# Nanobody design against a Moraxella boevrei tail assembly chaperone

The target is a phage tail assembly chaperone (TAC) family protein from Moraxella boevrei.

Target sequence: MNLKDKILALAVANTVVAVASDNVPEGIFVKKLSIGEREIYAKKIDKAMKKSKDNAMNALAFCLVACDEHGEPIFSEDDIDDVNKLPSDLVLDVLDTFNQINGFSQKSQKAVDTAEKN

Starting nanobody, numbered sequentially along the chain: QVQLQESGGGLVQAGGSLRLSCAASGSTVSDNPTTWYRQAPGKQREWVATMKSSGSPFYASSVEGRFTLSRDNAKNTVYLQMNSLKPEDTAVYYCNLQKDYIQYWGQGTQVTVSS

This is the structural model for those sequences.
Amino acid sequence: MNLKDKILALAVANTVVAVASDNVPEGIFVKKLSIGEREIYAKKIDKAMKKSKDNAMNALAFCLVACDEHGEPIFSEDDIDDVNKLPSDLVLDVLDTFNQINGFSQKSQKAVDTAEKN
Amino acid sequence: QVQLQESGGGLVQAGGSLRLSCAASGSTVSDNPTTWYRQAPGKQREWVATMKSSGSPFYASSVEGRFTLSRDNAKNTVYLQMNSLKPEDTAVYYCNLQKDYIQYWGQGTQVTVSS
């Protein structure tokens, strides 16, 4: 198998990670995103920032990232107002797990970004 | 450095049992949740079971009633008891520990269930 084929064999499928926090109900997962999915997610977050929805950014992110064990979304963007009423530690633990596995964490992403960006 | 070492895999006939172990170092299983995943050839990795740090286990519907998580805090080890094994349980089983939202993975142990 040549190098190109070996690299493409690493294509991300719907691989879920359980959110293993005592603050989070059983059955909530997050996905490791492909580079294409990451760009789509980033664009949705950026669009919401430009509409002055900063006070709902965590709720929007939660709606976009929370999935079941099969990788299917649990919420839609229509649920933002309801998600804003959830306990903050529930929402933030889900988002922190998602951010860590996808390299949005400032600690892990900063080290990688420093090595790659010039 | 957090390290995980799985053991207990092997070849077993359908209806048989195996017990997988995941020994941790560099972190404790009593303070950090642990999860078993599995991946069959040509399939996506799937979630099997999670032990919350509180010690409360929960399971995928495909294994509930057949698989049991337990842990031994003195040995810093989590166990997956697998009973009534089926050919569709054939996979590489991976142990995972989450600390500070970082996912740590073992190298996996092969379980093969023959009909």
């Amino acid at each position: 198998m040549n190098l190109k084929d070996k690299i493409l064999a690493l294509a991300v499928a719907n691989t879920v990670v359980a959110v293993a926090s005592d603050n989070v109900p059983e059955g909530i997962f997050v996905k490791k995103l492909s580079i294409g999915e990451r760009e789509i997610y980033a664009k949705k977050i950026d669009k919401a920032m430009k509409k002055s929805k900063d006070n709902a950014m965590n709720a929007l992110a939660f709606c976009l990232v929370a999935c079941d064990e099969h990788g299917e979304p649990i919420f839609s963007e229509d649920d933002i107002d309801d998600v804003n009423k959830l306990p903050s530690d529930l929402v933030l633990d889900v988002l922190d797990t998602f951010n860590q596995i996808n390299g949005f964490s400032q600690k892990s992403q900063k080290a990688v970004d420093t090595a790659e960006k010039n | 450095q957090v390290q995980l070492q799985e053991s207990g895999g092997g070849l077993v006939q359908a209806g048989g049992s195996l017990r997988l172990s995941c020994a941790a170092s560099g972190s404790t299983v009593s303070d950090n949740p642990t999860t078993w995943y599995r991946q069959a050839p040509g399939k996506q990795r799937e979630w099997v079971a999670t032990m919350k740090s509180s010690g409360s286990p929960f399971y995928a519907s495909s294994v509930e009633g057949r698989f049991t998580l337990s842990r031994d805090n003195a040995k810093n080890t989590v166990y997956l008891q697998m009973n009534s094994l089926k050919p569709e349980d054939t996979a590489v089983y991976y142990c995972n520990l989450q600390k500070d939202y970082i996912q740590y993975w073992g190298q996996g142990t092969q379980v093969t269930v023959s009909s």

All structures and binding effects described here come from computation, and none has been measured in the laboratory.

## CDR1 and CDR2 beside Ala20 and Asp22

Mutating the nanobody's Ser53 and Pro57 to Tyr is predicted to destabilize the complex greatly compared with the starting design, which serves as the reference. Ser53 originally hydrogen bonds to the target's Asp22, while Pro57 has no consistent partner. The variant cannot be placed reliably, so crowding by the new rings is only a possible explanation.

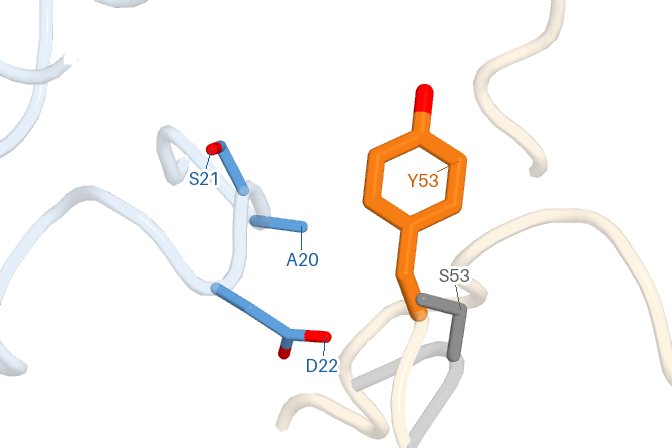
Ser53 to Tyr near target Ala20, Ser21 and Asp22, with the old side chain gray, the new one orange and target residues blue. The close-ups each come from a single predicted structure, whose polar contacts are dashed; the discussion ignores those that don't recur across predictions.

Pro33 to Ala with Ser54 to Tyr is predicted to weaken binding severely. In the reference, Pro33 rests against target Ala20 and Ser54 grazes Asp22. No dependable pose emerges, although losing proline's rigid ring could loosen CDR1.

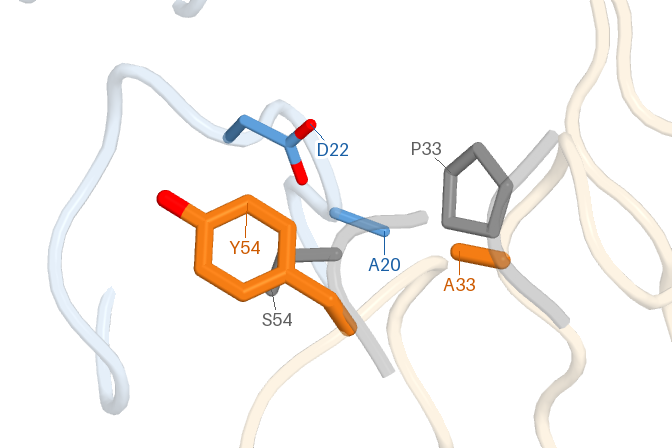
Pro33 to Ala and Ser54 to Tyr, with target Ala20 and Asp22.

## CDR3 and its neighbouring loops

Changing Ile102 to Thr and Gln103 to Glu is expected to hurt. Ile102's contact with target Gln100 fades, as do Gln103's with Val17 and Ile101, and Glu103 only brushes Lys32. The nanobody's Tyr37 also leaves Val17, despite gains at Trp47 and Lys52. A charged side chain probably suits the nonpolar Val17 and Ile101 poorly.

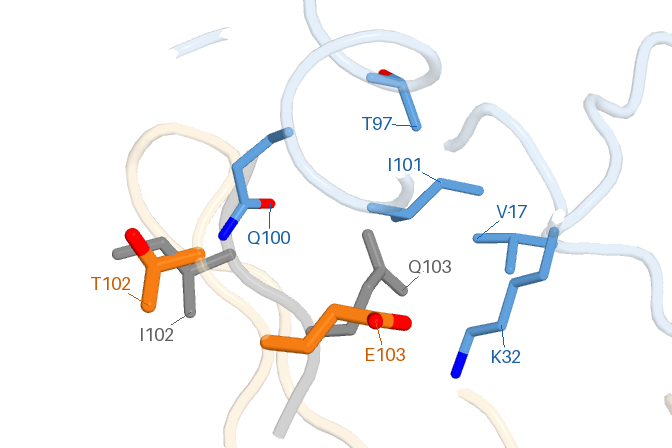
Gln103 to Glu and Ile102 to Thr, with target Val17, Lys32, Gln100 and Ile101.

A design combining Ser54 to Asp and Tyr101 to Ile is predicted to diminish binding sharply. Tyr101 lies along the target helix at Asp93, Asp96, Thr97 and Gln100 and hydrogen bonds to Asp93, which an isoleucine side chain cannot do. Asp54 could also repel target Asp22, but the new pose is too uncertain to confirm either idea.

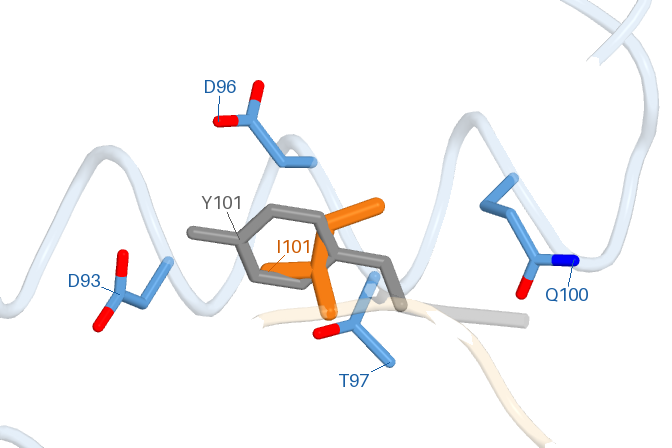
Tyr101 to Ile beside target Asp93, Asp96, Thr97 and Gln100.

Pro33 to Ser together with Ser53 to Asp is predicted to destabilize the complex substantially. The mutations remove the ring that meets target Ala20 and replace Asp22's hydrogen-bond partner with another acid. Both are plausible costs, though the variant has no well-defined placement.

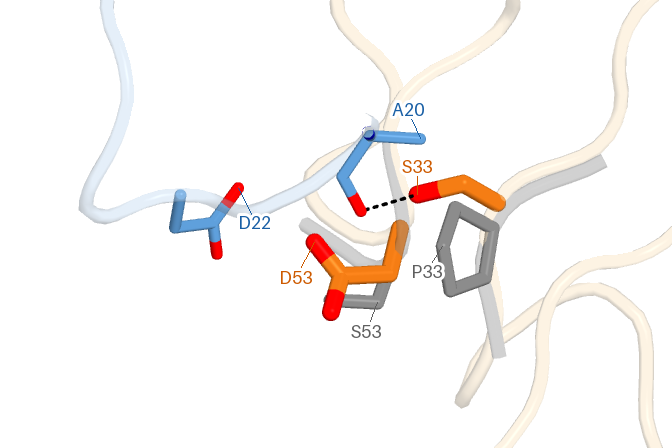
Pro33 to Ser and Ser53 to Asp, with target Ala20 and Asp22.

Lys52 to His and Gln103 to Phe are together expected to hurt considerably. Lys52 sits loosely by target Ser21, Asp22, Val24 and Glu26, where its positive charge may complement the acids. Phenylalanine might seem a match for Gln103's nonpolar partners, Val17 and Ile101, but no credible pose shows it fitting there.

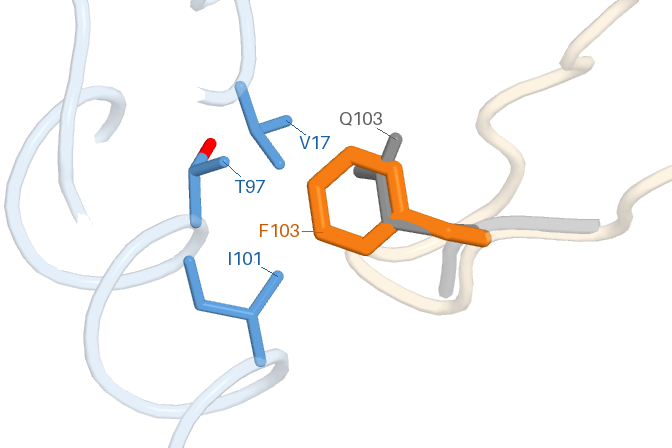
Gln103 to Phe, laid onto the reference pose, with target Val17, Thr97 and Ile101.

## Position 58 and the target's Glu26 to Phe29 stretch

Mutating Phe58 to Trp and the nanobody's Asp100 to Asn is predicted to strengthen binding. Phe58 reaches only target Glu26, whereas the broader tryptophan also covers Ala18, Gly27 and Phe29. Asn100 gains a faint contact with target Ala111, and Lys52 now hydrogen bonds to the backbone of Val24. The larger ring is an appealing explanation, but removing a negative charge facing an acidic target may contribute too. This design becomes the reference.

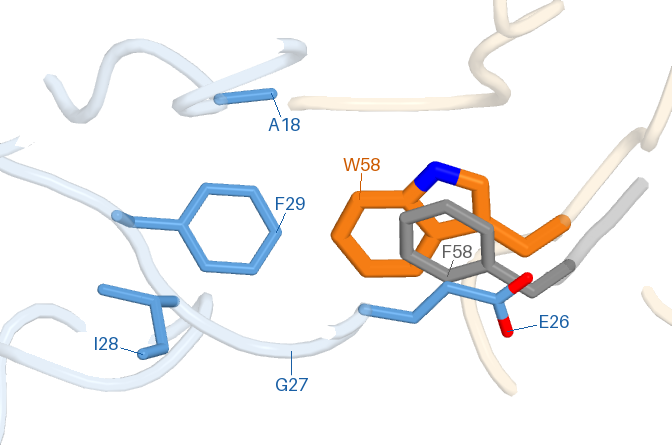
Phe58 to Trp beside target Ala18, Glu26, Gly27 and Phe29.

Trp58 to Asn with Ile102 to Met is predicted to weaken binding greatly. Asn58 keeps target Glu26 but gives up Ala18, Gly27 and Phe29, while Met102 still lies against Gln100. The lost aromatic surface is the likelier cause, although methionine's share is untested.

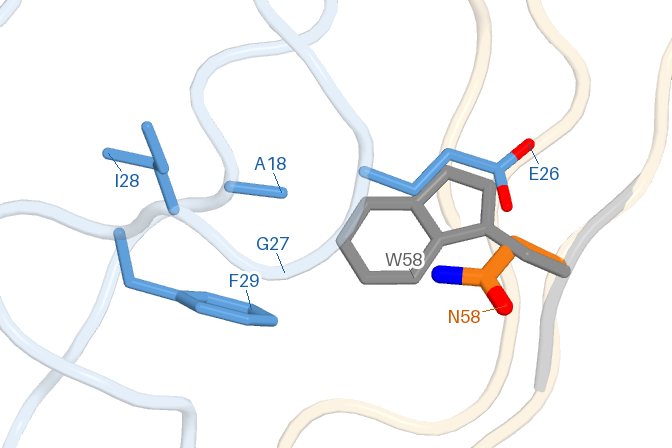
Trp58 to Asn beside target Ala18, Glu26, Gly27 and Phe29.

## Around the Asp22 loop

The pairing of Thr35 to Asp and Ser53 to Thr is predicted to diminish binding. Thr53 loses serine's hydrogen bond to target Asp22. Position 35, previously just within reach of Ala18, now holds a charge near Ala18 and Ala20, neither of which can neutralize it. A new hydrogen bond from the nanobody's Gln98 to the Ala18 backbone apparently does not compensate.

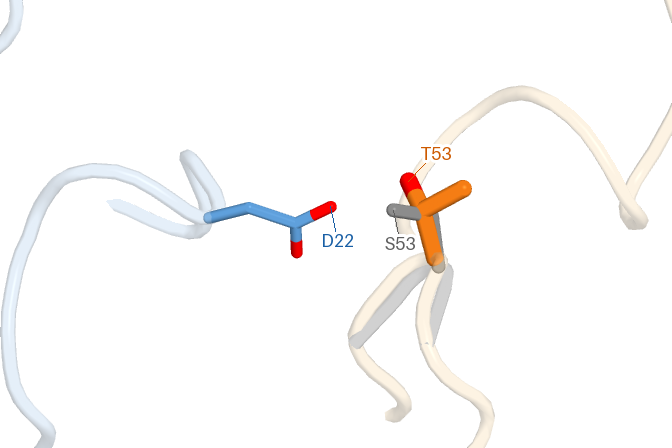
Ser53 to Thr next to target Asp22.

Ser53 to Ala with Pro57 to Thr is predicted to stabilize the complex. Ala53 also gives up the hydrogen bond to target Asp22, but Ser54 takes over, bonding through both its side chain and its backbone, and Lys52 settles against Asp22. Thr57 lightly touches Glu26, where proline had no steady partner. The pair may let CDR2 seat itself better, so the hydrogen bond from position 53 appears replaceable. Both mutations carry forward in the new reference.

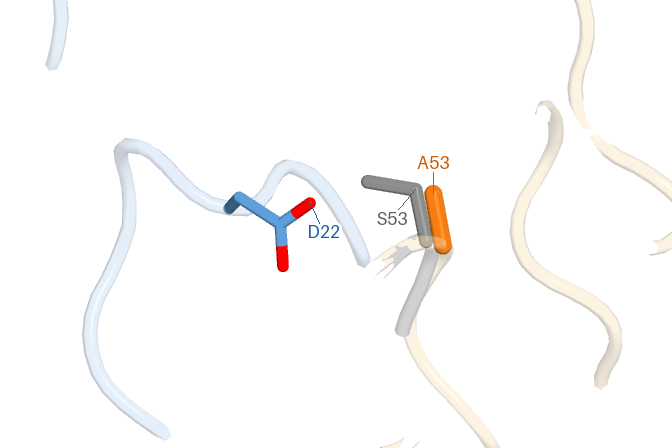
Ser53 to Ala next to target Asp22.

Changing Pro33 to Val and Ser56 to Lys is expected to hurt badly. Valine keeps a nonpolar side chain at the position facing target Ala20, and Ser56 has no lasting contact to lose. With no trustworthy pose, the contacts leave this result unexplained.

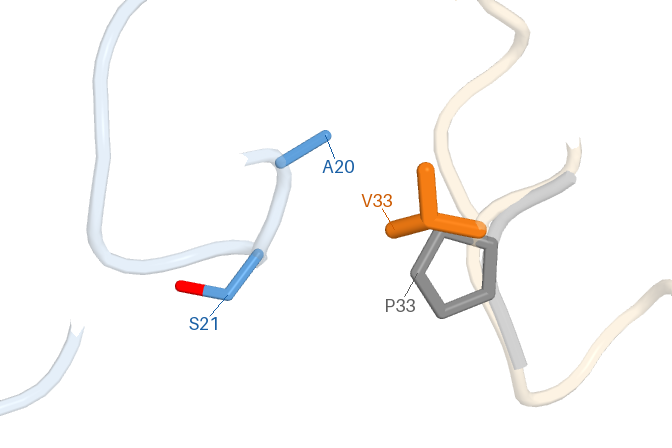
Pro33 to Val near target Ala20 and Ser21.

Ala53 to His plus Tyr101 to Glu is predicted to weaken binding. His53 meets and hydrogen bonds to target Asp22, but Lys52 loses its packing there and Ser54 loses both hydrogen bonds. Glu101 touches Asp96 and Thr97, forfeits tyrosine's bond to Asp93, and brings negative charge close to both aspartates. Repulsion and the disturbed CDR2 contacts could each matter.

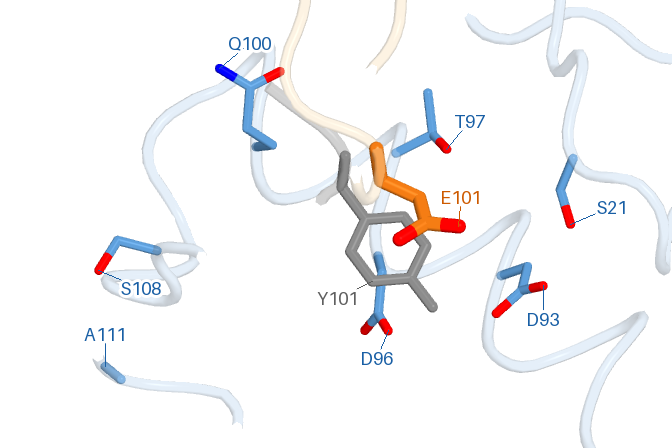
Tyr101 to Glu beside target Asp93, Asp96, Thr97 and Gln100.

## The target helix and the CDR2 face

Ile102 to Asp with Gln103 to Trp is predicted to destabilize the complex severely. Trp103 keeps target Val17 and Ile101, adds Thr97 and Gln100, and hydrogen bonds to Gln100, as the Tyr101 backbone now does. Trp47 and Trp58 also reach Ala18. However, Asp102 scarcely meets Gln100, and Tyr101 loses Asp93 entirely. The added contacts seem not to repay those losses.

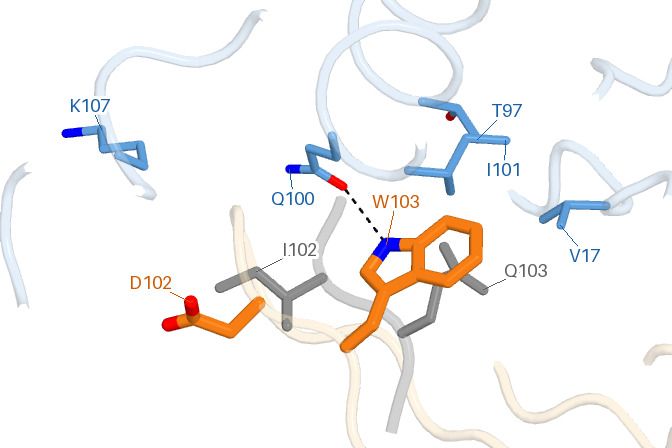
Gln103 to Trp and Ile102 to Asp, with target Val17, Thr97, Gln100 and Ile101.

Mutating Thr50 to Ile and Tyr101 to Leu is predicted to diminish binding greatly. Ile50 presses on target Ala18 and Ala20, which threonine only skims, while Leu101 meets Asp96 and Gln100 but loses Asp93. The nanobody shifts: Tyr37 leaves Val17 and trades its bond to the Ala18 backbone for one to Val16, and Lys52 no longer packs against Asp22. Trp47 gains Ala18 and Ser61 gains Glu69. Extra bulk at position 50 or the missing tyrosine could drive the shift.

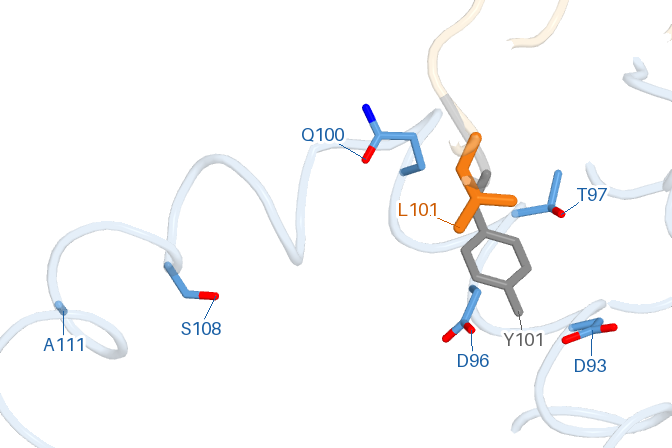
Tyr101 to Leu beside target Asp93, Asp96, Thr97 and Gln100.

Returning Trp58 to Phe while changing Ile102 to Thr is expected to hurt. The smaller ring keeps target Glu26 but loses Gly27 and Phe29, and Thr102 again makes only slight contact with Gln100. Both positions cover less of the target, so either could be responsible.

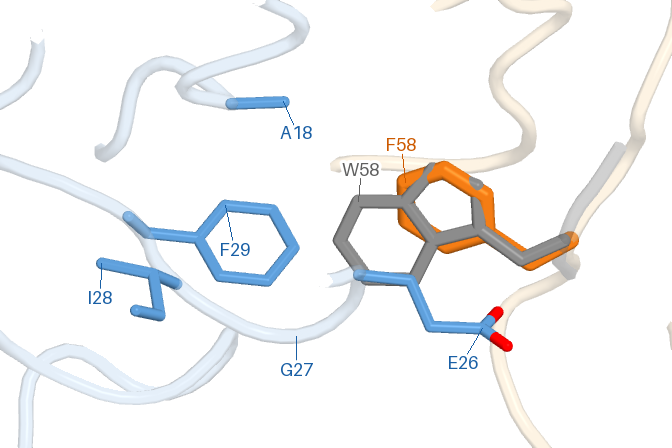
Trp58 to Phe beside target Glu26, Gly27 and Phe29.

Lys52 to Pro with Tyr101 to Trp is predicted to weaken binding sharply. The mutations remove the lysine that engages target Asp22 and the Val24 backbone, and the tyrosine that bonds to Asp93. Proline may also distort CDR2, but the uncertain pose prevents a firmer explanation.

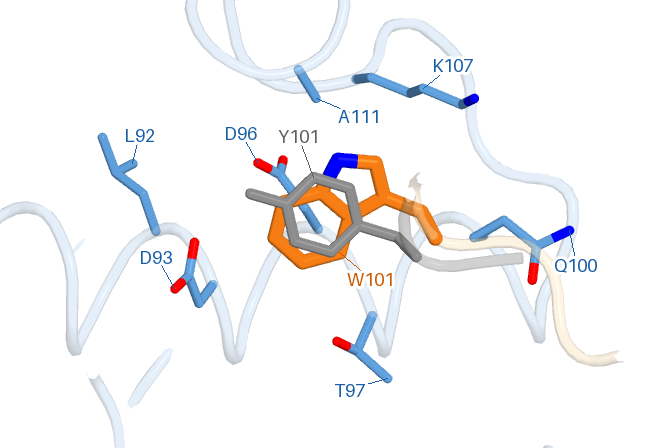
Tyr101 to Trp, laid onto the reference pose, with target Asp93, Asp96, Thr97 and Gln100.

## The complex as a whole

The best design carries Ser53 to Ala, Pro57 to Thr, Phe58 to Trp and Asp100 to Asn. It is predicted to bind much more strongly than the start, with moderate confidence in the modelled interface.

Final sequence: QVQLQESGGGLVQAGGSLRLSCAASGSTVSDNPTTWYRQAPGKQREWVATMKASGSTWYASSVEGRFTLSRDNAKNTVYLQMNSLKPEDTAVYYCNLQKNYIQYWGQGTQVTVSS

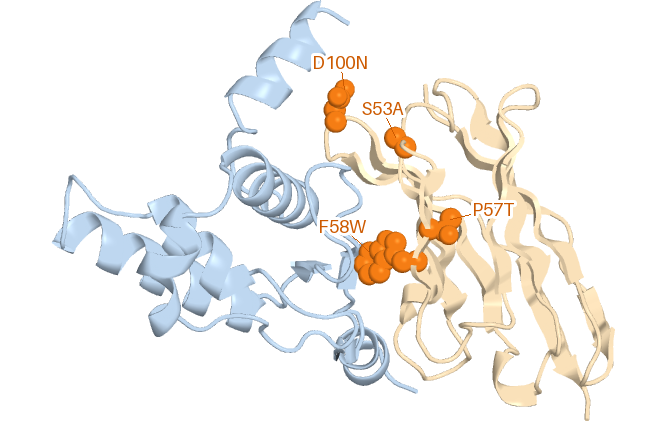
The final complex, with the target pale blue, the nanobody pale orange and the side chains that differ from the start as orange spheres.

## What this target wants

Every design pairs two mutations, so preferences at single positions are inferences. In CDR2, the predictions favor a broad aromatic side chain, Trp58, over target Glu26, Gly27 and Phe29. They also favor Lys52 and Ser54 as polar partners for the Asp22 loop, alongside a small Ala53 and Thr57.

In CDR3, they favor Tyr101 hydrogen bonding to target Asp93, the nonpolar Ile102 against Gln100, and the neutral Gln103 against Val17 and Ile101. Asn100 accompanies a predicted gain while making little contact. Pro33 on target Ala20 is worth keeping, as are the untested framework contacts: Tyr37 with Val17 and Ala18, Arg45 with Thr15, and Trp47 with Phe29 and Glu69.

The predictions argue against adding acids near the target's aspartates or nonpolar patches, enlarging positions 53 and 54, shrinking Trp58, and replacing Pro33 or Tyr101. Extra contacts are not enough to make a design better when it gives up the existing ones at Asp22 or Asp93.